Questions at a helical groove: an antibody Fv against a tetratricopeptide repeat protein

How does an antibody hold a surface that is greasy in the middle and charged at the edges? The site here lies mostly on helices, with one loop beside them. Its centre offers aromatic and aliphatic side chains, which reward close, water-excluding contact. Around them stand acidic and basic residues, which reward an opposite charge and penalize a like one. A binder has to satisfy both characters at once, with side chains that also fit beside one another.

The target is a tetratricopeptide repeat protein from the rotifer Rotaria sordida, and the stretch shown may be one domain of it. Proteins of this family are built from repeated pairs of packed helices. The binder is an antibody Fv, made of a VH and a VL chain.

Target sequence: MMYFNLARLYYRQENWTTALQIFQKSLNMVFEQDQQHPQLAEICNCLGLTYAHRKDCLKAEHYHRLDVEGAEKILPYDHPDLQRYQYQLEITLLQLNRIGIQHS

Starting design, VH then VL: VH: EVQLQQSGPELVKPGASVKISCKASGYTFTSHNMNWVKQSHGKSLEWIGDIDPEDGETSYNQKFKARATLTVDKSSSTAYMELRSLTSEDSAVYYCVKSYQIFGDITILHVWGTGTTVTVSS VL: DIVMTQSPASLAVSLGQRATISCRASKSPPGSKPLYIHWYQQKPGQPPKLLIYLTLMLKSGVPVRFSGSGSGTDFTLNIHPVEEEDVATYYCQHGDDSLVTFGSGTKLEIK

Every structure and every effect on binding described here comes from a computer model's scoring of the interface, not from a laboratory measurement, so whether any of these designs really binds is unknown. Residues are numbered sequentially along each chain, not by an antibody scheme. Binder residues carry the label VH or VL; residues without one belong to the target.

In the starting design, the long CDR-H3 loop of VH covers Phe31, Asp34, Leu40 and Leu66, and reaches Lys73 through VH Asp105. VL works mainly through CDR-L2 and the framework residue just before it, around Asn28, Phe31, His62 and Tyr63. This design is the first template. Each new design is compared with the current template, and replaces it only if it is predicted to do better.

What happens with phenylalanine in place of VH Tyr100, together with arginine in place of VL Lys59? VH Tyr100, in CDR-H3, packs on Phe31 and Asp34, and its side chain hydrogen-bonds to the backbone of Gln35. VL Lys59, in CDR-L2, only grazes Asn28 and Glu32.
Result: Predicted binding is improved, and both swaps enter the template. VH Phe100 packs on Phe31 and Gln35 without the old hydrogen bond, while VL Arg59 still only grazes its neighbours. The contacts do not fully explain the gain, though a less polar ring may suit Phe31 better.

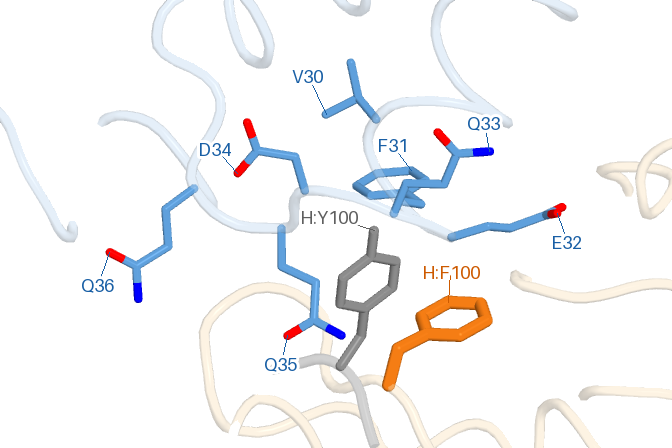
Close-up of phenylalanine in place of VH Tyr100, with the old side chain gray, the new one orange and target residues including Phe31, Asp34 and Gln35 blue. Here and below, any dashes link polar atoms that lie close in one sampled model; the text goes by what most predictions agree on, which may be fewer bonds.

Can valine replace VH His32 while tyrosine replaces VL Leu54? VH His32, in CDR-H1, hydrogen-bonds to Gln35. VL Leu54, in CDR-L2, packs on Phe31 and Leu66, and its backbone hydrogen-bonds to His62.
Result: The modelled interaction gets much weaker, and the template stays. The model no longer settles on a trustworthy placement, so there are no new contacts to read. Valine cannot make the hydrogen bond of histidine, which may contribute, but the two swaps are not separated.

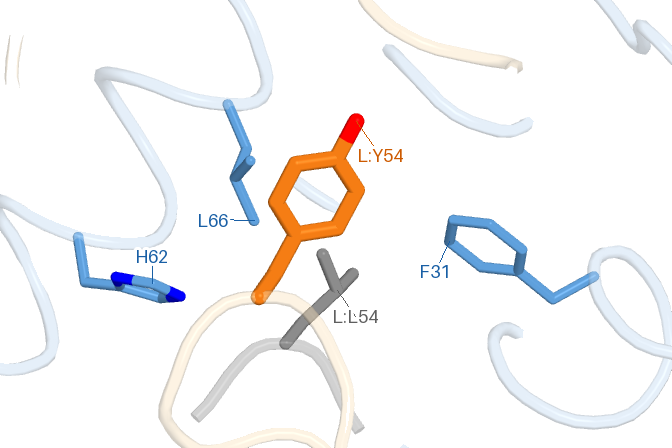
Close-up of tyrosine in place of VL Leu54, with Phe31, His62 and Leu66 of the target.

Does the VL edge accept arginine in place of Tyr53 and phenylalanine in place of Leu54? VL Tyr53, a framework residue beside CDR-L2, hydrogen-bonds to Asn28 and packs on Phe31. VL Leu54 has the same role as before, between Phe31 and Leu66.
Result: Predicted binding is sharply reduced, so neither swap is kept. Again no reliable arrangement emerges. One plausible cause is that arginine puts a charge where an aromatic ring had packed on Phe31.

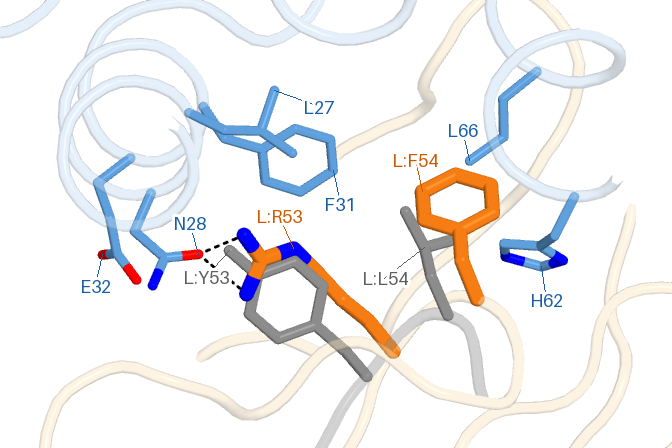
Close-up of arginine in place of VL Tyr53 and phenylalanine in place of VL Leu54, with Asn28, Phe31, His62 and Leu66 of the target.

What if VH Phe103 becomes tyrosine and VL Leu54 becomes proline? VH Phe103, in CDR-H3, is buried among Leu40, Leu66, Glu69, Gly70 and Lys73. VL Leu54 still packs on Phe31 and Leu66 and holds His62 through its backbone.
Result: Much weaker, by the model's estimate, and the template is unchanged. The interface cannot be placed with confidence. Tyrosine adds a polar hydroxyl to a largely greasy contact, which may be unwelcome, although the proline could equally be at fault.

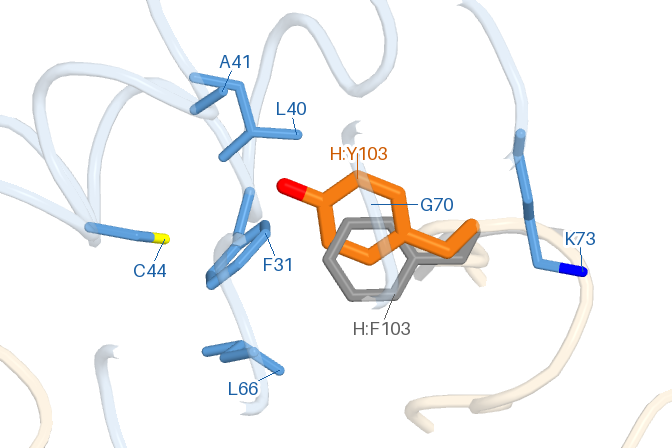
Close-up of tyrosine in place of VH Phe103, laid onto the earlier design's pose, with Leu40, Leu66, Gly70 and Lys73 of the target.

Is a ring needed at VH position 100, and is there room for a bigger one at VL position 36? This design puts leucine in place of VH Phe100, which packs on Phe31 and Gln35, and tryptophan in place of VL Tyr36. That tyrosine, in CDR-L1, packs on His62 and Leu66 and hydrogen-bonds to Glu69.
Result: The modelled interaction weakens greatly, and both swaps are dropped. VL Trp36 keeps the old contacts and adds packing on Arg65, while VH Leu100 keeps Gln35 but loses Phe31. Losing that aromatic contact is the likelier reason, though the pair leaves it unproven.

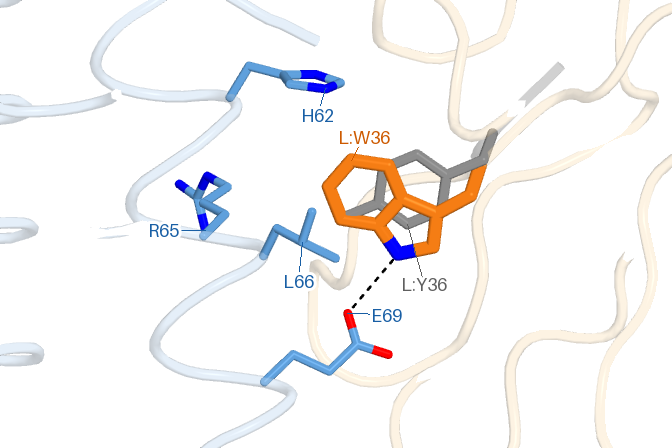
Close-up of tryptophan in place of VL Tyr36, with His62, Arg65, Leu66 and Glu69 of the target.

How does CDR-L2 respond to asparagine in place of VL Leu54 and leucine in place of VL Met57? Leu54 packs on Phe31 and Leu66 and has its backbone bond to His62. Met57 lies across Gln24, Leu27, Phe31 and Tyr63.
Result: Predicted binding falls steeply, and the template stands. No dependable pose remains. Asparagine is polar where leucine had met greasy side chains, a reasonable suspect, but the effect of the shorter Leu57 cannot be told apart from it.

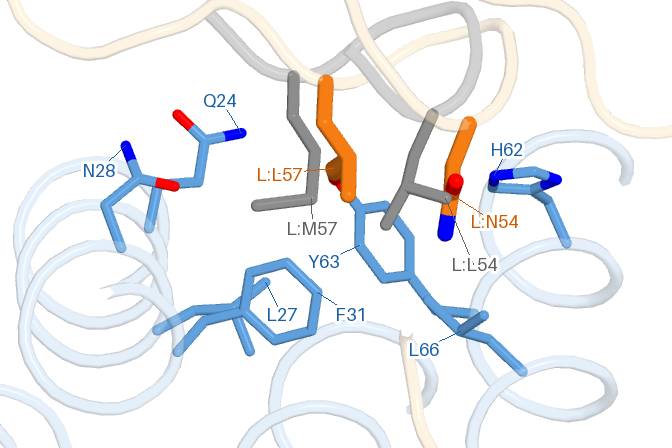
Close-up of asparagine in place of VL Leu54 and leucine in place of VL Met57, with Gln24, Leu27, Phe31, Tyr63 and Leu66 of the target.

Can two CDR-H3 phenylalanines give way to smaller side chains, isoleucine in place of VH Phe100 and threonine in place of VH Phe103? The first packs on Phe31 and Gln35; the second fills the space among Leu40, Leu66, Glu69, Gly70 and Lys73.
Result: A large predicted loss, and neither swap is carried forward. The model finds no convincing interface. Both changes remove an aromatic ring, and threonine is also small and polar, so lost packing is the probable cause.

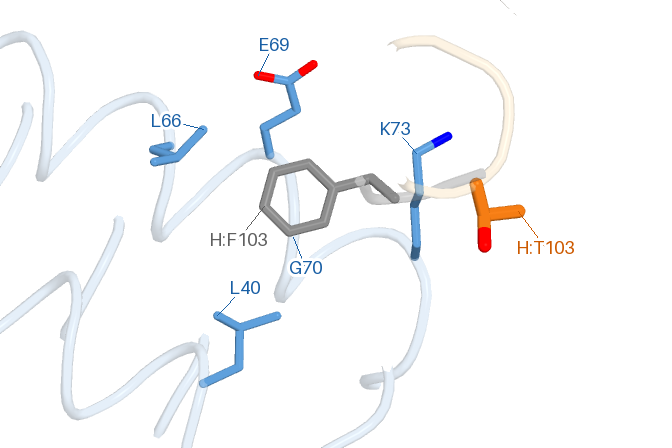
Close-up of threonine in place of VH Phe103, laid onto the earlier design's pose, with Leu40, Leu66, Glu69, Gly70 and Lys73 of the target.

Would more aromatic surface on VL help, with tryptophan in place of both Ser32 and Met57? VL Ser32, in CDR-L1, has no steady contact with the target. VL Met57 packs on Gln24, Leu27, Phe31 and Tyr63.
Result: The modelled interaction becomes far weaker, and the template is retained. Yet VL Trp57 keeps every contact of the methionine and adds a hydrogen bond to Tyr63, while VL Trp32 just brushes Arg65. The contacts do not explain the drop; the bulk of the two tryptophans is only a possible cause.

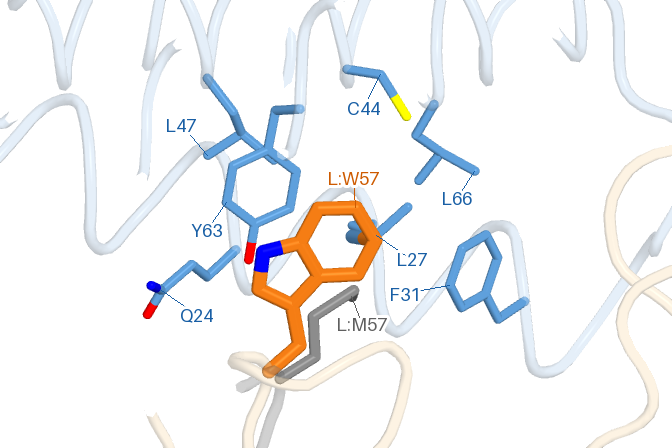
Close-up of tryptophan in place of VL Met57, with Gln24, Leu27, Phe31 and Tyr63 of the target.

What do two new positive charges do, lysine in place of VH His110 and arginine in place of VL Pro34? VH His110, late in CDR-H3, only skims Glu32. VL Pro34, in CDR-L1, lies at the margin near Glu69.
Result: Predicted binding is improved, and both swaps join the template. VH Lys110 forms salt bridges with Glu32 and Asp34, and its side chain hydrogen-bonds to the backbone of Phe31 and Glu32. VL Arg34 forms a salt bridge with Glu61, despite the like charge of Arg65 nearby. Opposite charges meeting is the natural inference, with the credit shared.

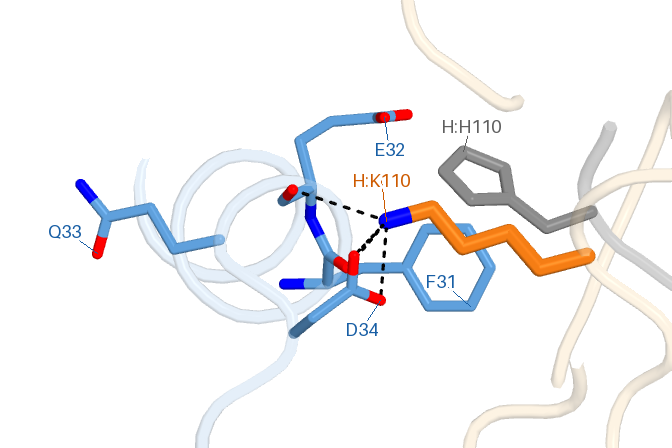
Close-up of lysine in place of VH His110, with Phe31, Glu32 and Asp34 of the target.

Does the centre tolerate glutamate in place of VH Phe103, along with valine in place of VL Tyr53? VH Phe103 now packs on Leu40, Ala41, Cys44, Leu66 and Gly70. VL Tyr53 hydrogen-bonds to Asn28 and packs on Phe31.
Result: The prediction worsens greatly, and the template does not change. Confidence in the pose is lost. A negative charge among such greasy neighbours is a likely problem, though valine also removes a ring from Phe31.

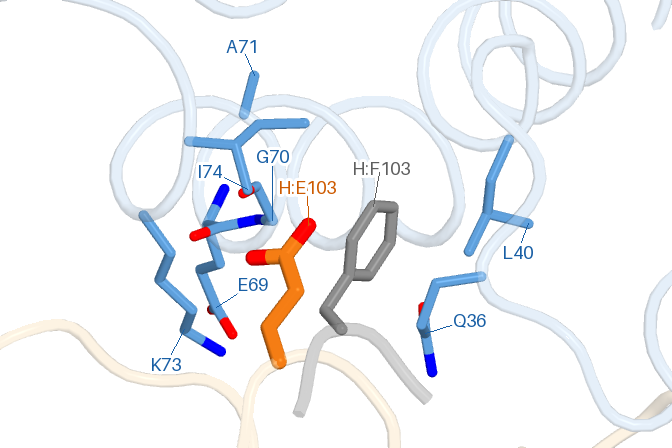
Close-up of glutamate in place of VH Phe103, laid onto the earlier design's pose, with Leu40, Glu69, Gly70 and Lys73 of the target.

How much rests on the polar contacts of VH, if asparagine takes the place of His32 and valine that of Lys110? The His32 side chain hydrogen-bonds to the backbone of Asp34 and packs on that residue. Lys110 pairs with Glu32 and Asp34.
Result: The modelled interaction gets weaker, and the template holds. VH Asn32 hydrogen-bonds to Gln35 instead, and VH Val110 keeps only packing on Phe31. Giving up a positive charge beside two acidic residues probably costs the most, but the asparagine may add to it.

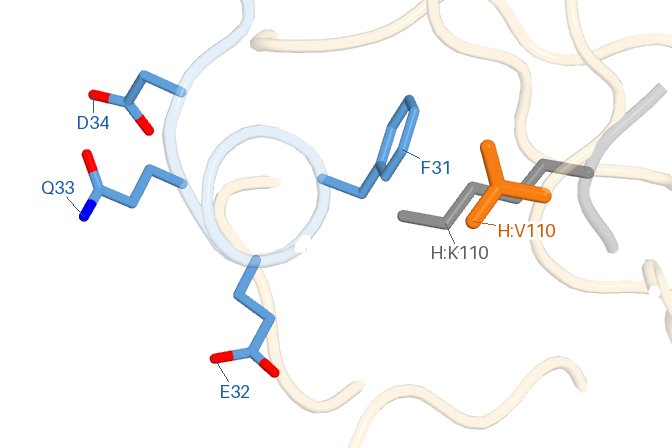
Close-up of valine in place of VH Lys110, with Phe31, Glu32 and Asp34 of the target.

What follows from leucine in place of both VH Ile106 and VL Arg59? VH Ile106, in CDR-H3, is only marginally near Leu66. VL Arg59 now packs on Phe31 and makes a salt bridge with Glu32.
Result: Predicted binding is reduced, so both swaps are left behind. VH Leu106 sits as marginally as the isoleucine did, and VL Leu59 keeps Phe31 but not the salt bridge. That lost charge pair is the more visible reason.

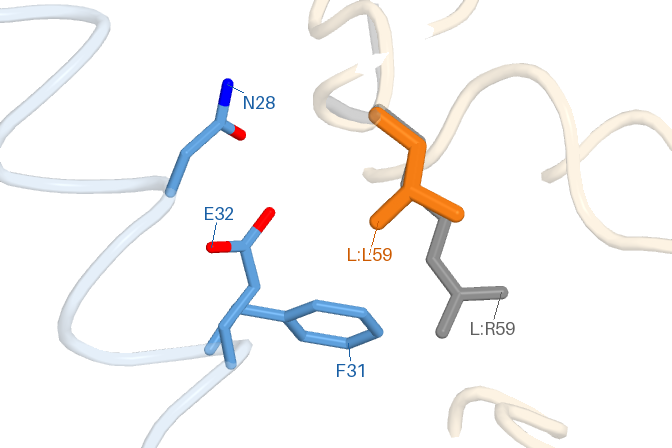
Close-up of leucine in place of VL Arg59, with Asn28, Phe31 and Glu32 of the target.

Can an acid be lengthened and a ring be traded for a branched chain, with glutamate in place of VH Asp105 and isoleucine in place of VL Tyr53? VH Asp105, in CDR-H3, packs on Lys73 and forms a salt bridge with it. VL Tyr53 bonds to Asn28 and packs on Phe31.
Result: Weaker in the model, and the template remains. VH Glu105 preserves the salt bridge, and VL Ile53 still packs on Phe31 but has no hydrogen bond to Asn28. The missing aromatic ring may matter, though the longer acid is not cleared.

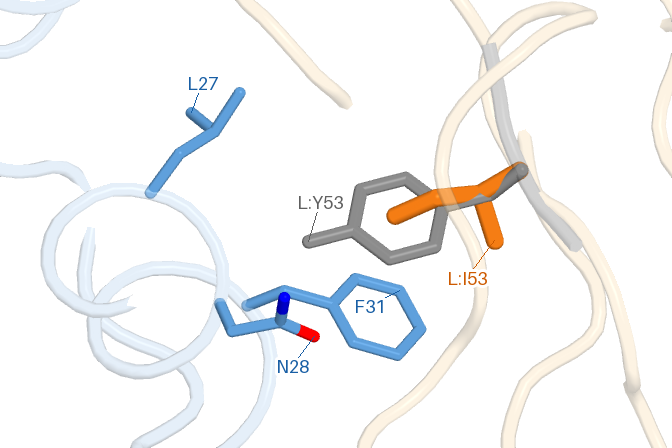
Close-up of isoleucine in place of VL Tyr53, with Leu27, Asn28 and Phe31 of the target.

Is a small side chain enough at VL position 53? Here serine stands in place of VL Tyr53, and alanine in place of VH Gly104, a CDR-H3 residue that merely skirts Gln36.
Result: Predicted binding drops heavily, and neither swap is adopted. VH Ala104 behaves like the glycine in its contacts. VL Ser53 still touches Phe31 but loses Asn28, and nearby VL Leu54 no longer packs on Leu66. Serine's small size and polarity offer little to an aromatic partner, which fits the loss.

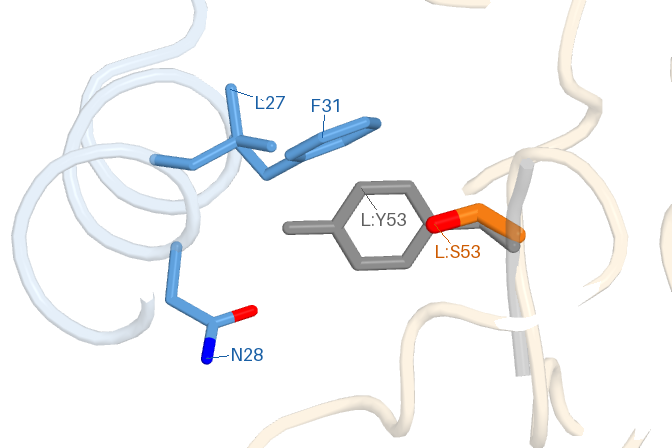
Close-up of serine in place of VL Tyr53, with Leu27, Asn28 and Phe31 of the target.

And if the ring at VL position 53 stays but its hydroxyl goes? This design has phenylalanine in place of VL Tyr53, with its Asn28 hydrogen bond and Phe31 packing, and arginine in place of VL Lys33, a CDR-L1 residue at the fringe near Glu69.
Result: The modelled interaction gets stronger, and both swaps pass into the template. VL Phe53 packs on Asn28 and Phe31, and VL Ser60 now hydrogen-bonds to Asn28. VL Arg33 ends up near Lys73, a like charge, so the greasy ring is the likelier source of the gain, though it is not isolated.

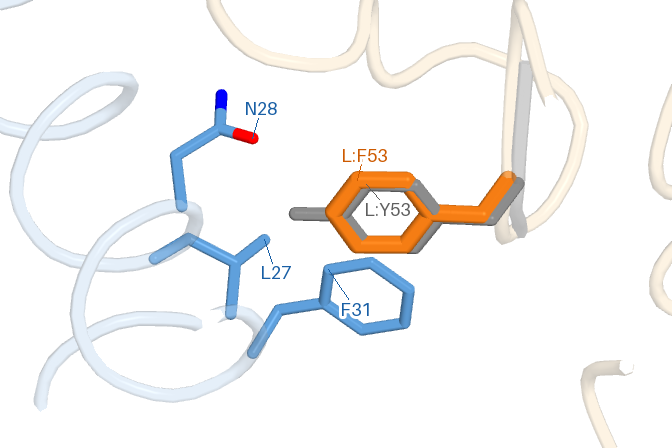
Close-up of phenylalanine in place of VL Tyr53, with Leu27, Asn28 and Phe31 of the target.

Would a larger ring do better at VH position 100, with tryptophan in place of Phe100 and serine in place of VL Leu56? VH Phe100 packs on Phe31, Asp34 and Gln35. VL Leu56, in CDR-L2, packs on Lys59, His62 and Tyr63.
Result: The predicted interaction is far weaker, and the template is kept. VH Trp100 gains Val30 but loses Gln35, and VL Ser56 has only faint contact with Lys59 and Tyr63. The small, polar serine gives up real packing, while tryptophan's bulk may also disturb the fit.

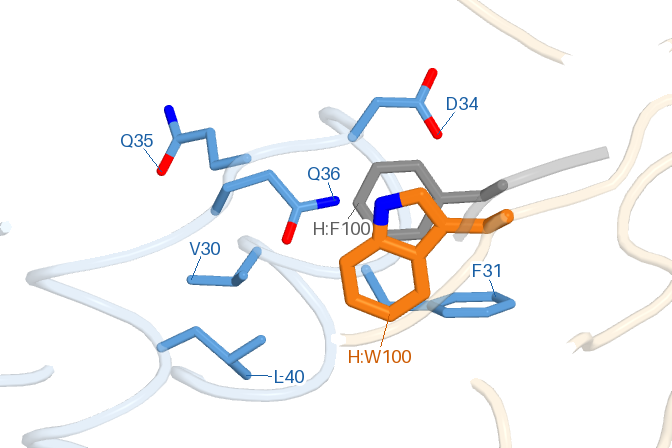
Close-up of tryptophan in place of VH Phe100, with Val30, Phe31, Asp34 and Gln35 of the target.

Are the two salt bridges of CDR-H3 dispensable, if valine replaces VH Lys98 and proline replaces VH Asp105? Lys98 pairs with Asp34, and Asp105 pairs with Lys73.
Result: Predicted binding is severely reduced, and the template survives intact. VH Val98 has no steady contact, and VH Pro105 only packs on Lys73. Two opposite-charge pairs vanish together, which is the simplest explanation, without showing which matters more.

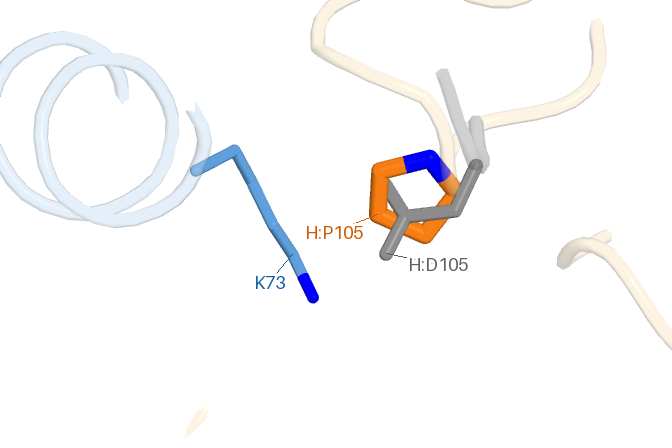
Close-up of proline in place of VH Asp105, with Lys73 of the target.

Which design stands at the end? It is the template carrying VH Phe100 and Lys110, with VL Arg33, Arg34, Phe53 and Arg59. Its modelled interaction is far stronger than that of the starting design, and its predicted interface is a confident one.

Final design, VH then VL: VH: EVQLQQSGPELVKPGASVKISCKASGYTFTSHNMNWVKQSHGKSLEWIGDIDPEDGETSYNQKFKARATLTVDKSSSTAYMELRSLTSEDSAVYYCVKSFQIFGDITILKVWGTGTTVTVSS VL: DIVMTQSPASLAVSLGQRATISCRASKSPPGSRRLYIHWYQQKPGQPPKLLIFLTLMLRSGVPVRFSGSGSGTDFTLNIHPVEEEDVATYYCQHGDDSLVTFGSGTKLEIK

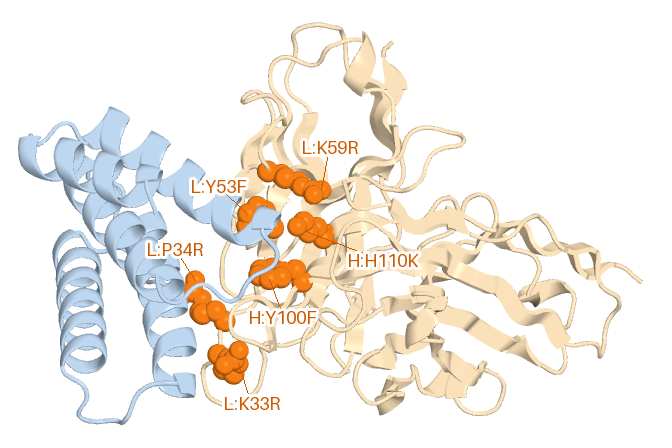
The whole final complex, with the target pale blue, the binder pale orange and the side chains that differ from the start shown as orange spheres.

What, then, does this target want from a binder? The predictions favor aromatic rings against its greasy centre: phenylalanine at VH 100 and VL 53, both near Phe31, and phenylalanine at VH 103 among Leu40, Ala41, Cys44, Leu66 and Gly70. Every other side chain tested at VH 103 accompanies a large loss. At VH 100, leucine, isoleucine and tryptophan do too, so both a ring and its size seem to count.

CDR-L2 appears to want its original greasy residues. At VL 54, no replacement for leucine holds up, whether aromatic, polar or proline; at VL 57, neither leucine nor tryptophan matches methionine in the designs that carry them. Leucine at VL 56 also looks worth keeping.

At the rim, the predictions favor charge opposite to charge: lysine at VH 98 and VH 110 and arginine at VL 59 facing Glu32 and Asp34, arginine at VL 34 facing Glu61, and aspartate at VH 105 facing Lys73. What to avoid is a charge or a small polar group in the greasy centre, a greasy side chain where a salt bridge stood, and extra bulk in places already filled. Because every design changes two residues at once, these are leanings drawn from pairs, and the cleanest next step is to test each swap alone.